Engineer: The target is a DNA-binding helix-turn-helix protein from Bacillota, possibly just one domain of it: MNQRVKELRQALGLSGEKFAEPLGVQRNAISRIETGKNGLSEQMIKLICTTYNVNENWLRTGEGDMFNQTKNEFLSDVQKQFSLTEFQVNLVKTYLELSDTDKASIDKFITSCCQNPDNEKI

The starting binder is a nanobody: EVQLVESGGGLVQPGGSLTLSCAASGFFLLIYYMAWYRQAPGKKRELVAGVNNDGDTVYMDSVKGRFTISRDNAKNSVYLQMNSLRAEDTAVYYCAALNIFNPSTLYWGQGTLVTVSS

Computed backbone of the complex, before any changes:
């Protein structure tokens, strides 16, 4: 179980500090778990799985997939639930794959189209 | 730009109730883990409650049964219903967001003050 916390963090591409921050713990708490010096409490297991969308059975036993839902599974469910065209689901996929900077640029552009600053001056 | 704006803080008597709101802009909540943290004077920031994109929740032990986190993806908002408030719940409450598919950056709001005092 403790070794799979390290596998999870590495699969997410996170430092110990970045991994620990959303969990509300210090970096050294993650290091102690990964090295086997501390066990995982039931609360920590639930916190990791809820925060990072981790399959609890995988974390506990190593069986099954690491994550409860992949991005592709999520997009497929969204497409079905909302009857999206292939173009519409590809738009969502493309947006989700953008960097945070590029997302912010797209969001600013769309917001500007909806809230013209010159119209607010009238 | 990514923004989280908290509201609903204020002064309330012990045993009272308050609802905090967190309005998100610059991203869609649909793929985000959302959480409330709090920081009391002289203490470190602590996780209060979280909710993932599937609606699964986590609570710190001291707030279980009193606080309820919820999300409304259509309104791009997250809420914290706080009931049976106690003096120890006095803190600045922060909304935070984490992309579950690219969890490299935890985004923070500016905070809203909750004071529980008679």
């Amino acid at each position: 179980m403790n070794q799979r916390v390290k596998e999870l963090r590495q699969a997410l591409g996170l430092s110990g500090e970045k991994f620990a921050e959303p969990l509300g713990v210090q970096r050294n708490a993650i290091s102690r778990i990964e090295t086997g010096k501390n066990g995982l409490s039931e609360q920590m297991i639930k916190l990791i799985c809820t925060t990072y969308n981790v399959n609890e059975n995988w974390l506990r036993t190593g069986e099954g997939d690491m994550f409860n839902q992949t991005k592709n599974e999520f997009l497929s469910d969204v497409q079905k639930q909302f009857s999206l065209t292939e173009f519409q689901v590809n738009l969502v996929k493309t947006y989700l794959e953008l960097s945070d900077t590029d997302k912010a640029s797209i969001d600013k552009f769309i917001t500007s189209c909806c809230q013209n600053p010159d119209n607010e001056k009238i | 730009e990514v923004q989280l704006v908290e509201s609903g803080g204020g002064l309330v008597q012990p045993g009272g109730s308050l609802t905090l709101s967190c309005a998100a802009s610059g991203f869609f909540l649909l793929i985000y883990y959302m959480a409330w943290y709090r920081q009391a004077p002289g203490k470190k920031r602590e996780l209060v409650a979280g909710v993932n994109n599937d609606g699964d929740t986590v609570y710190m032990d001291s707030v279980k049964g009193r606080f309820t986190i919820s999300r409304d993806n259509a309104k791009n908002s997250v809420y914290l219903q706080m009931n049976s408030l106690r003096a120890e719940d006095t803190a600045v409450y922060y909304c935070a967001a984490l992309n579950i598919f690219n969890p490299s950056t935890l985004y923070w709001g500016q905070g809203t003050l909750v004071t529980v005092s008679s």

How does it sit on the target?

Analyst: Numbering each chain sequentially, the binder's CDR1 puts L30 and I31 against target F74, and Y33 against target T50 and T51. CDR2 lies along target Q43, L47 and T50, while CDR3 reaches target P22, Y52, F74 and D100, among others. The framework joins in too, with binder Y37 hydrogen-bonding to the backbone of target P22. These structures and all the binding effects we discuss are computed, not measured.

Engineer: Suppose someone swaps in F101A, in CDR3. Is that an upgrade for binding?

Analyst: No, it is predicted to be a large downgrade. The phenylalanine rests against target T70, K71 and F74, and with alanine no reliable bound arrangement emerges. A methyl group probably cannot replace the ring's broad nonpolar surface.

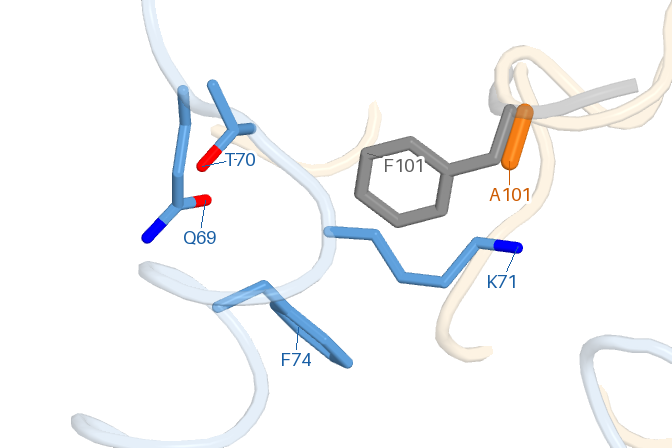
F101A laid onto the earlier design's pose near target Q69, T70, K71 and F74, with the old side chain gray, the new one orange and target residues blue. Each close-up shows one of several predicted models, with close polar atoms joined by dashes; some don't hold up in repeat predictions, and the text doesn't count them.

Engineer: Does the T57K mutant lose affinity for the target?

Analyst: No, predicted affinity is preserved. Threonine and lysine alike only graze target K46 and T50, so this CDR2 side chain seems to contribute little. The starting design remains the reference, the best so far.

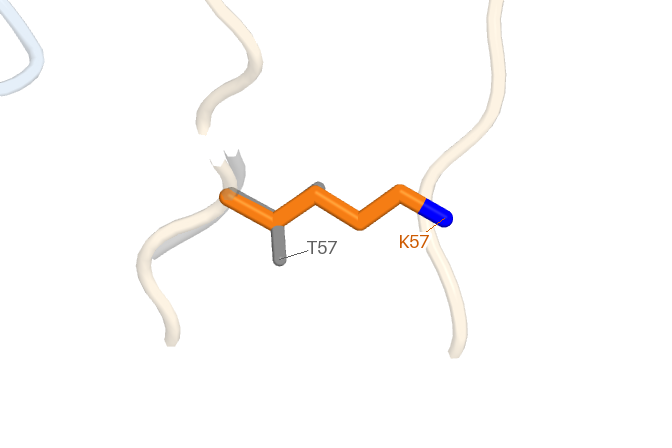
T57K, with no target residue near enough to draw.

Engineer: If Y33G is made, does binding suffer?

Analyst: Yes, modelled binding suffers badly. The tyrosine covers target T50 and T51, whereas the glycine mutant has no convincing placement. Removing the ring likely leaves a gap and may also loosen CDR1.

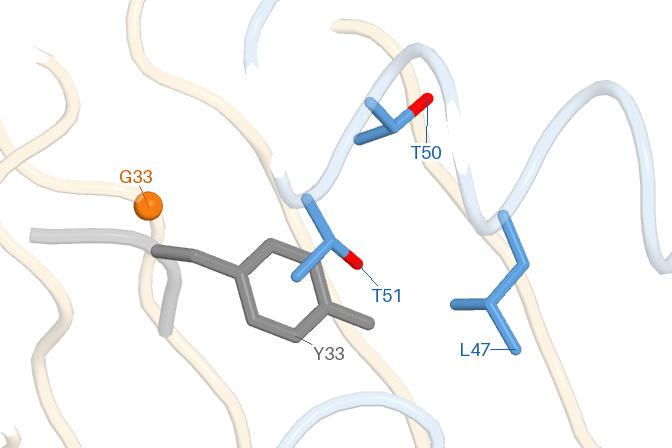
Y33G beside target L47, T50 and T51.

Engineer: Would F101E be an upgrade?

Analyst: No, a steep downgrade in the prediction. The ring that meets target T70, K71 and F74 is gone, and the binder again cannot be placed with confidence. Glutamate could in principle pair with the lysine, but both replacements suggest that this spot needs nonpolar bulk.

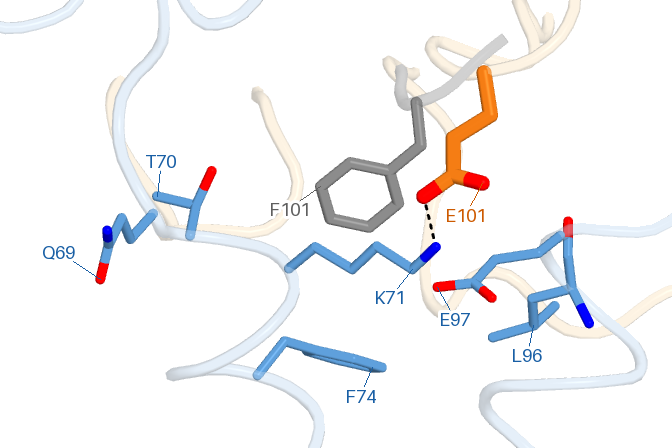
F101E among target residues including K71, F74, L96 and E97.

Engineer: Does L98I, in CDR3, cost affinity?

Analyst: Yes, much of the computed affinity is lost. Leucine nestles against target P22 and Y52, while isoleucine yields no dependable complex. The two are equal in size and similarly greasy, so branching nearer the backbone may spoil the fit.

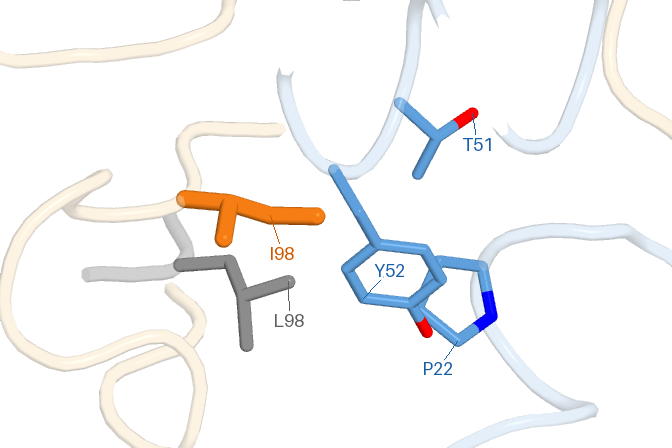
L98I with target P22, T51 and Y52.

Engineer: With S104E, further along that loop, would binding suffer?

Analyst: No, it is actually expected to improve. Serine only skims target L14 and K18, but glutamate settles against L14, and binder I100 gains contact with target N53. No salt bridge appears, so the benefit may come from the longer side chain's reach. This mutant becomes the reference.

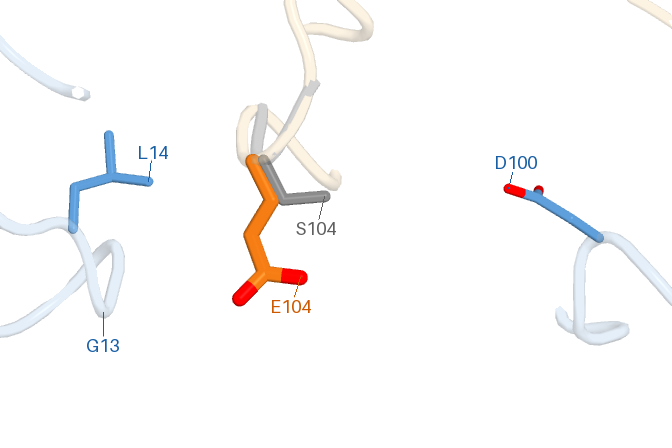
S104E near target G13, L14 and D100.

Engineer: Suppose L30R is added in CDR1. Is that a step up?

Analyst: Yes, a predicted upgrade. Arginine keeps leucine's contact with target F74 and adds a salt bridge to target D77. Its hydrocarbon stem and positive tip plausibly suit an aromatic ring beside an acid.

Elsewhere, binder D54 gains a hydrogen bond to target T70 but comes close to the similarly charged E73, and binder I100 shifts from target N53 to K71. Binder F101 leaves target T70, and binder T57 loses a backbone hydrogen bond to target K46. The reference is now L30R/S104E.

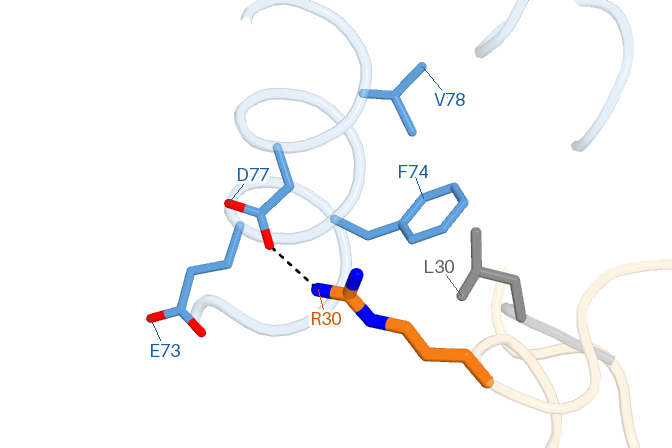
L30R alongside target E73, F74, D77 and V78.

Engineer: Does the F28V mutant lose affinity?

Analyst: Yes, predicted affinity drops. Neither residue touches the target consistently, so direct contacts do not explain it. Binder N102 stops resting on target E97, although the T57 backbone bond to target K46 returns. The phenylalanine might help hold CDR1 in shape.

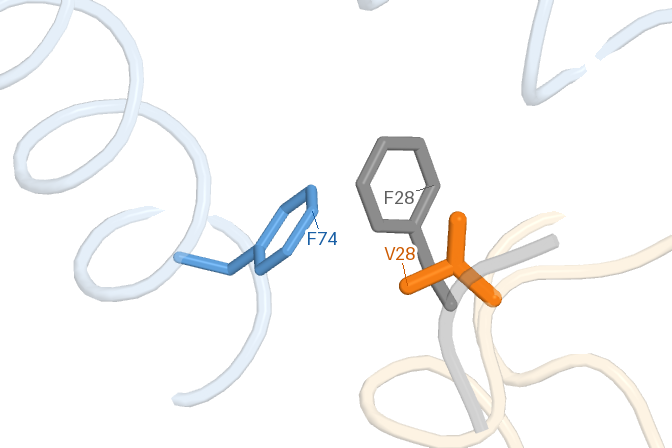
F28V and target F74.

Engineer: If the binder takes N53S in CDR2, does binding weaken?

Analyst: No, it holds steady in the model. Asparagine leans on target T70, while serine only brushes T70 and the target's own N53. Binder N102 lets go of target E97, but binder I100 reaches target T70 and binder T57 bonds to target K46. These shifts may cancel, and the reference stays.

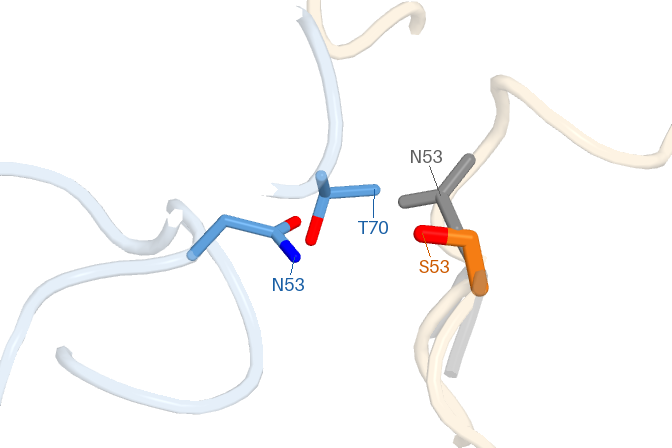
Binder N53S near target N53 and T70.

Engineer: Is swapping in N52L next door an upgrade?

Analyst: No, it computes as a major downgrade. Asparagine both touches target T50 and hydrogen-bonds to its backbone. Leucine cannot make that bond and lies against target N53 instead. Binder D54 also loses its bond to target T70, and a new contact between binder F28 and target F74 apparently cannot compensate. The polar anchor probably helps position CDR2.

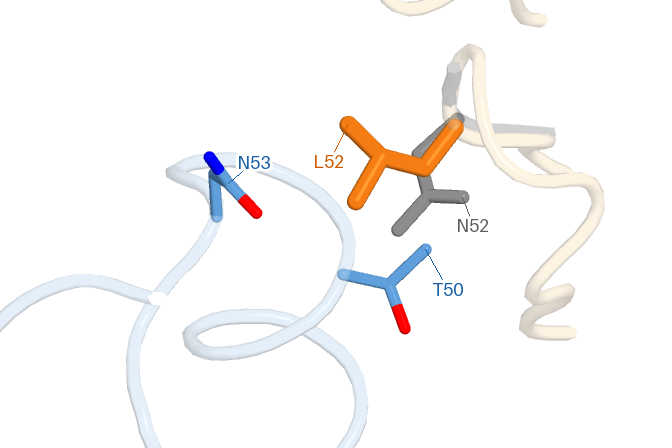
N52L next to target T50 and N53.

Engineer: Does Y59F give up any affinity?

Analyst: No, modelled affinity is about the same. This CDR2 residue bonds to target Q43 through its backbone in both versions, which likely makes the hydroxyl dispensable. The change is not carried forward.

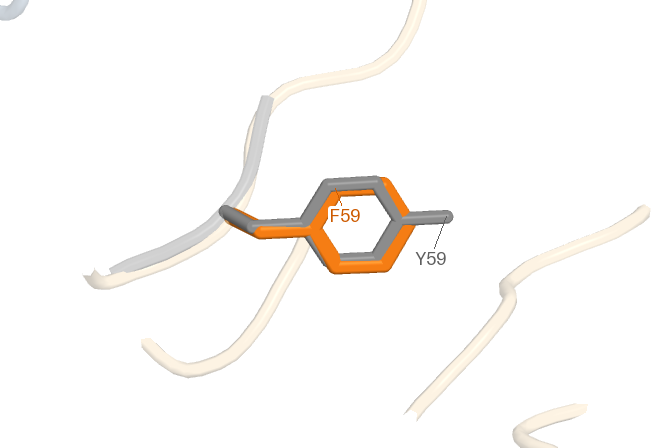
Y59F, with no target residue within drawing distance.

Engineer: Would binding suffer with Y107R, at the end of CDR3?

Analyst: No, it is expected to hold steady. Tyrosine lies against target D100 and hydrogen-bonds to it. Arginine makes a salt bridge there instead, and binder T57 regains its bond to target K46. It looks like an even trade, and the reference keeps tyrosine.

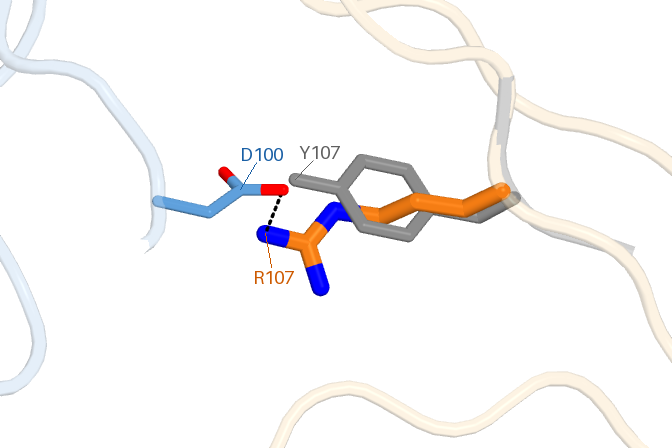
Y107R and target D100.

Engineer: Suppose L106W goes in beside it. Is that an upgrade?

Analyst: No, the prediction is a large downgrade. Both side chains meet target E21 and P22, and binder T57 recovers its bond to target K46, so the contacts leave the loss unexplained. Tryptophan may simply be too bulky to sit comfortably.

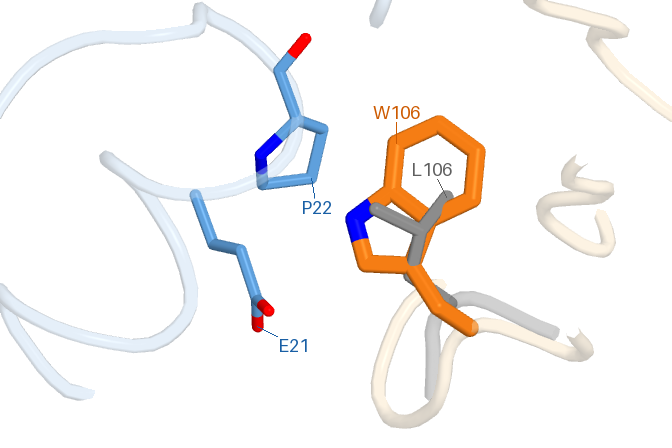
L106W by target E21 and P22.

Engineer: Does the Y33W mutant lose affinity?

Analyst: Yes, computed affinity falls sharply. Tyrosine spans target T50 and T51, but tryptophan keeps only T51. Binder N52 also loses its packing against target T50, as does binder L98 against target Y52. With glycine faring badly too, the site seems to need a ring small enough to leave its neighbors seated.

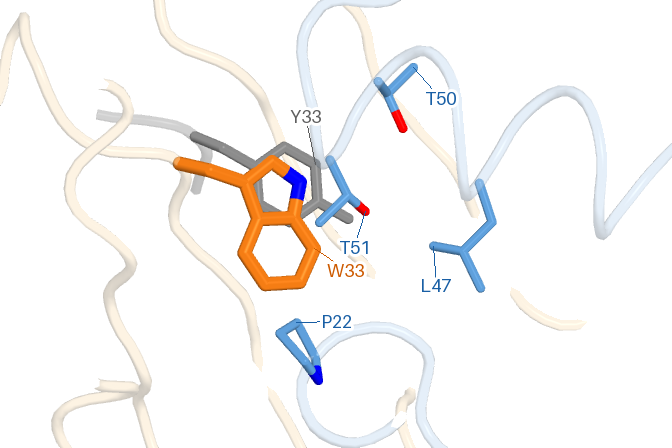
Y33W amid target P22, L47, T50 and T51.

Engineer: If I100Q is made in CDR3, does binding suffer?

Analyst: Yes, it is predicted to weaken. Isoleucine presses on target K71, whereas glutamine only grazes the target stretch from T50 to N53. Binder R30 comes off target F74, and binder D54 moves away from target E73, switching its hydrogen bond from target T70 to N53. A nonpolar side chain may be better at holding the loop against the helix bearing K71.

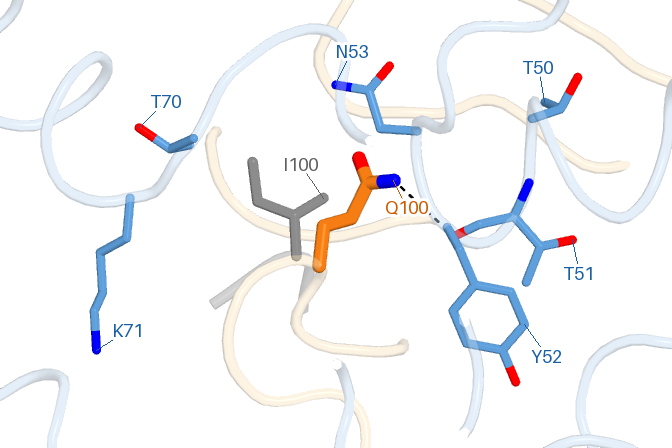
I100Q with target T50 through N53, T70 and K71.

Engineer: Would swapping in L98Q be an upgrade?

Analyst: No, a modelled downgrade. Glutamine retains leucine's contact with target P22 but drops Y52. Binder N102 loses its bond to the backbone of target E97, while binder P103 picks up target L14. Isoleucine's penalty is larger, though against an earlier reference, so shape may matter here at least as much as hydrophobicity.

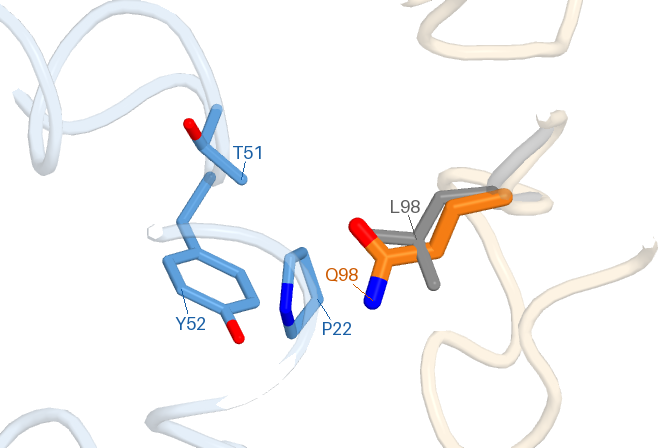
L98Q near target P22, T51 and Y52.

Engineer: Does Y107K lose affinity?

Analyst: No, predicted affinity is preserved. Like arginine, lysine trades tyrosine's hydrogen bond and packing at target D100 for a salt bridge, and binder T57 again bonds to target K46. The cost of pulling charges out of water may offset their attraction. The reference is unchanged.

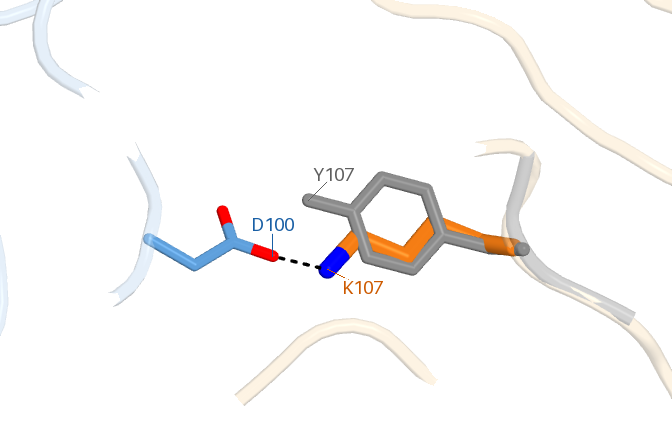
Y107K beside target D100.

Engineer: Which design comes out best overall?

Analyst: The L30R/S104E mutant, which is predicted to bind far better than the start and has a confidently modelled interface. Its sequence is: EVQLVESGGGLVQPGGSLTLSCAASGFFLRIYYMAWYRQAPGKKRELVAGVNNDGDTVYMDSVKGRFTISRDNAKNSVYLQMNSLRAEDTAVYYCAALNIFNPETLYWGQGTLVTVSS

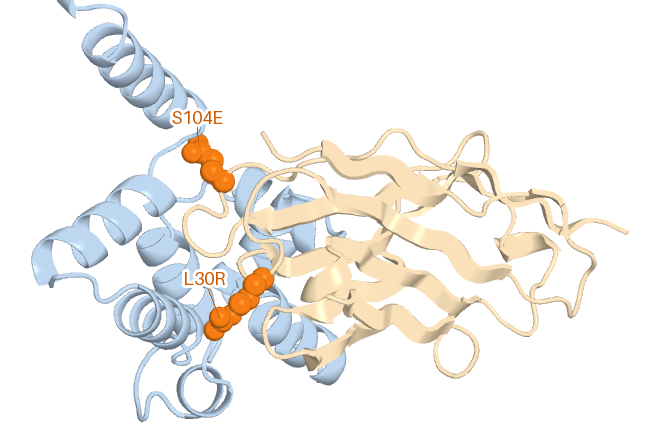
The whole final complex, with the target pale blue, the binder pale orange and the side chains from L30R/S104E as orange spheres.

Engineer: What does this target want from a binder?

Analyst: The predictions favor a closely fitted center. Around target P22 and T50 to Y52, that means binder Y33 for its ring, N52 for its hydrogen bond to the target backbone, and leucines at 98 and 106. Around target K71 and F74, they favor the binder's aromatic F101 and nonpolar I100. The gains come from longer, charged side chains: arginine at 30, which meets both target F74 and D77, and glutamate at 104, which reaches target L14.

They argue against stripping the rings from binder 33 or 101, putting tryptophan at 33 or 106, using leucine at 52 or isoleucine at 98, and placing glutamine at 98 or 100. Binder F28 is also favored over valine despite lacking a steady contact. Binder positions 53, 57, 59 and 107 tolerate the changes discussed without benefit. A new salt bridge seems most useful when it adds to existing packing, as at 30, and brings no predicted gain when it replaces that packing, as at 107.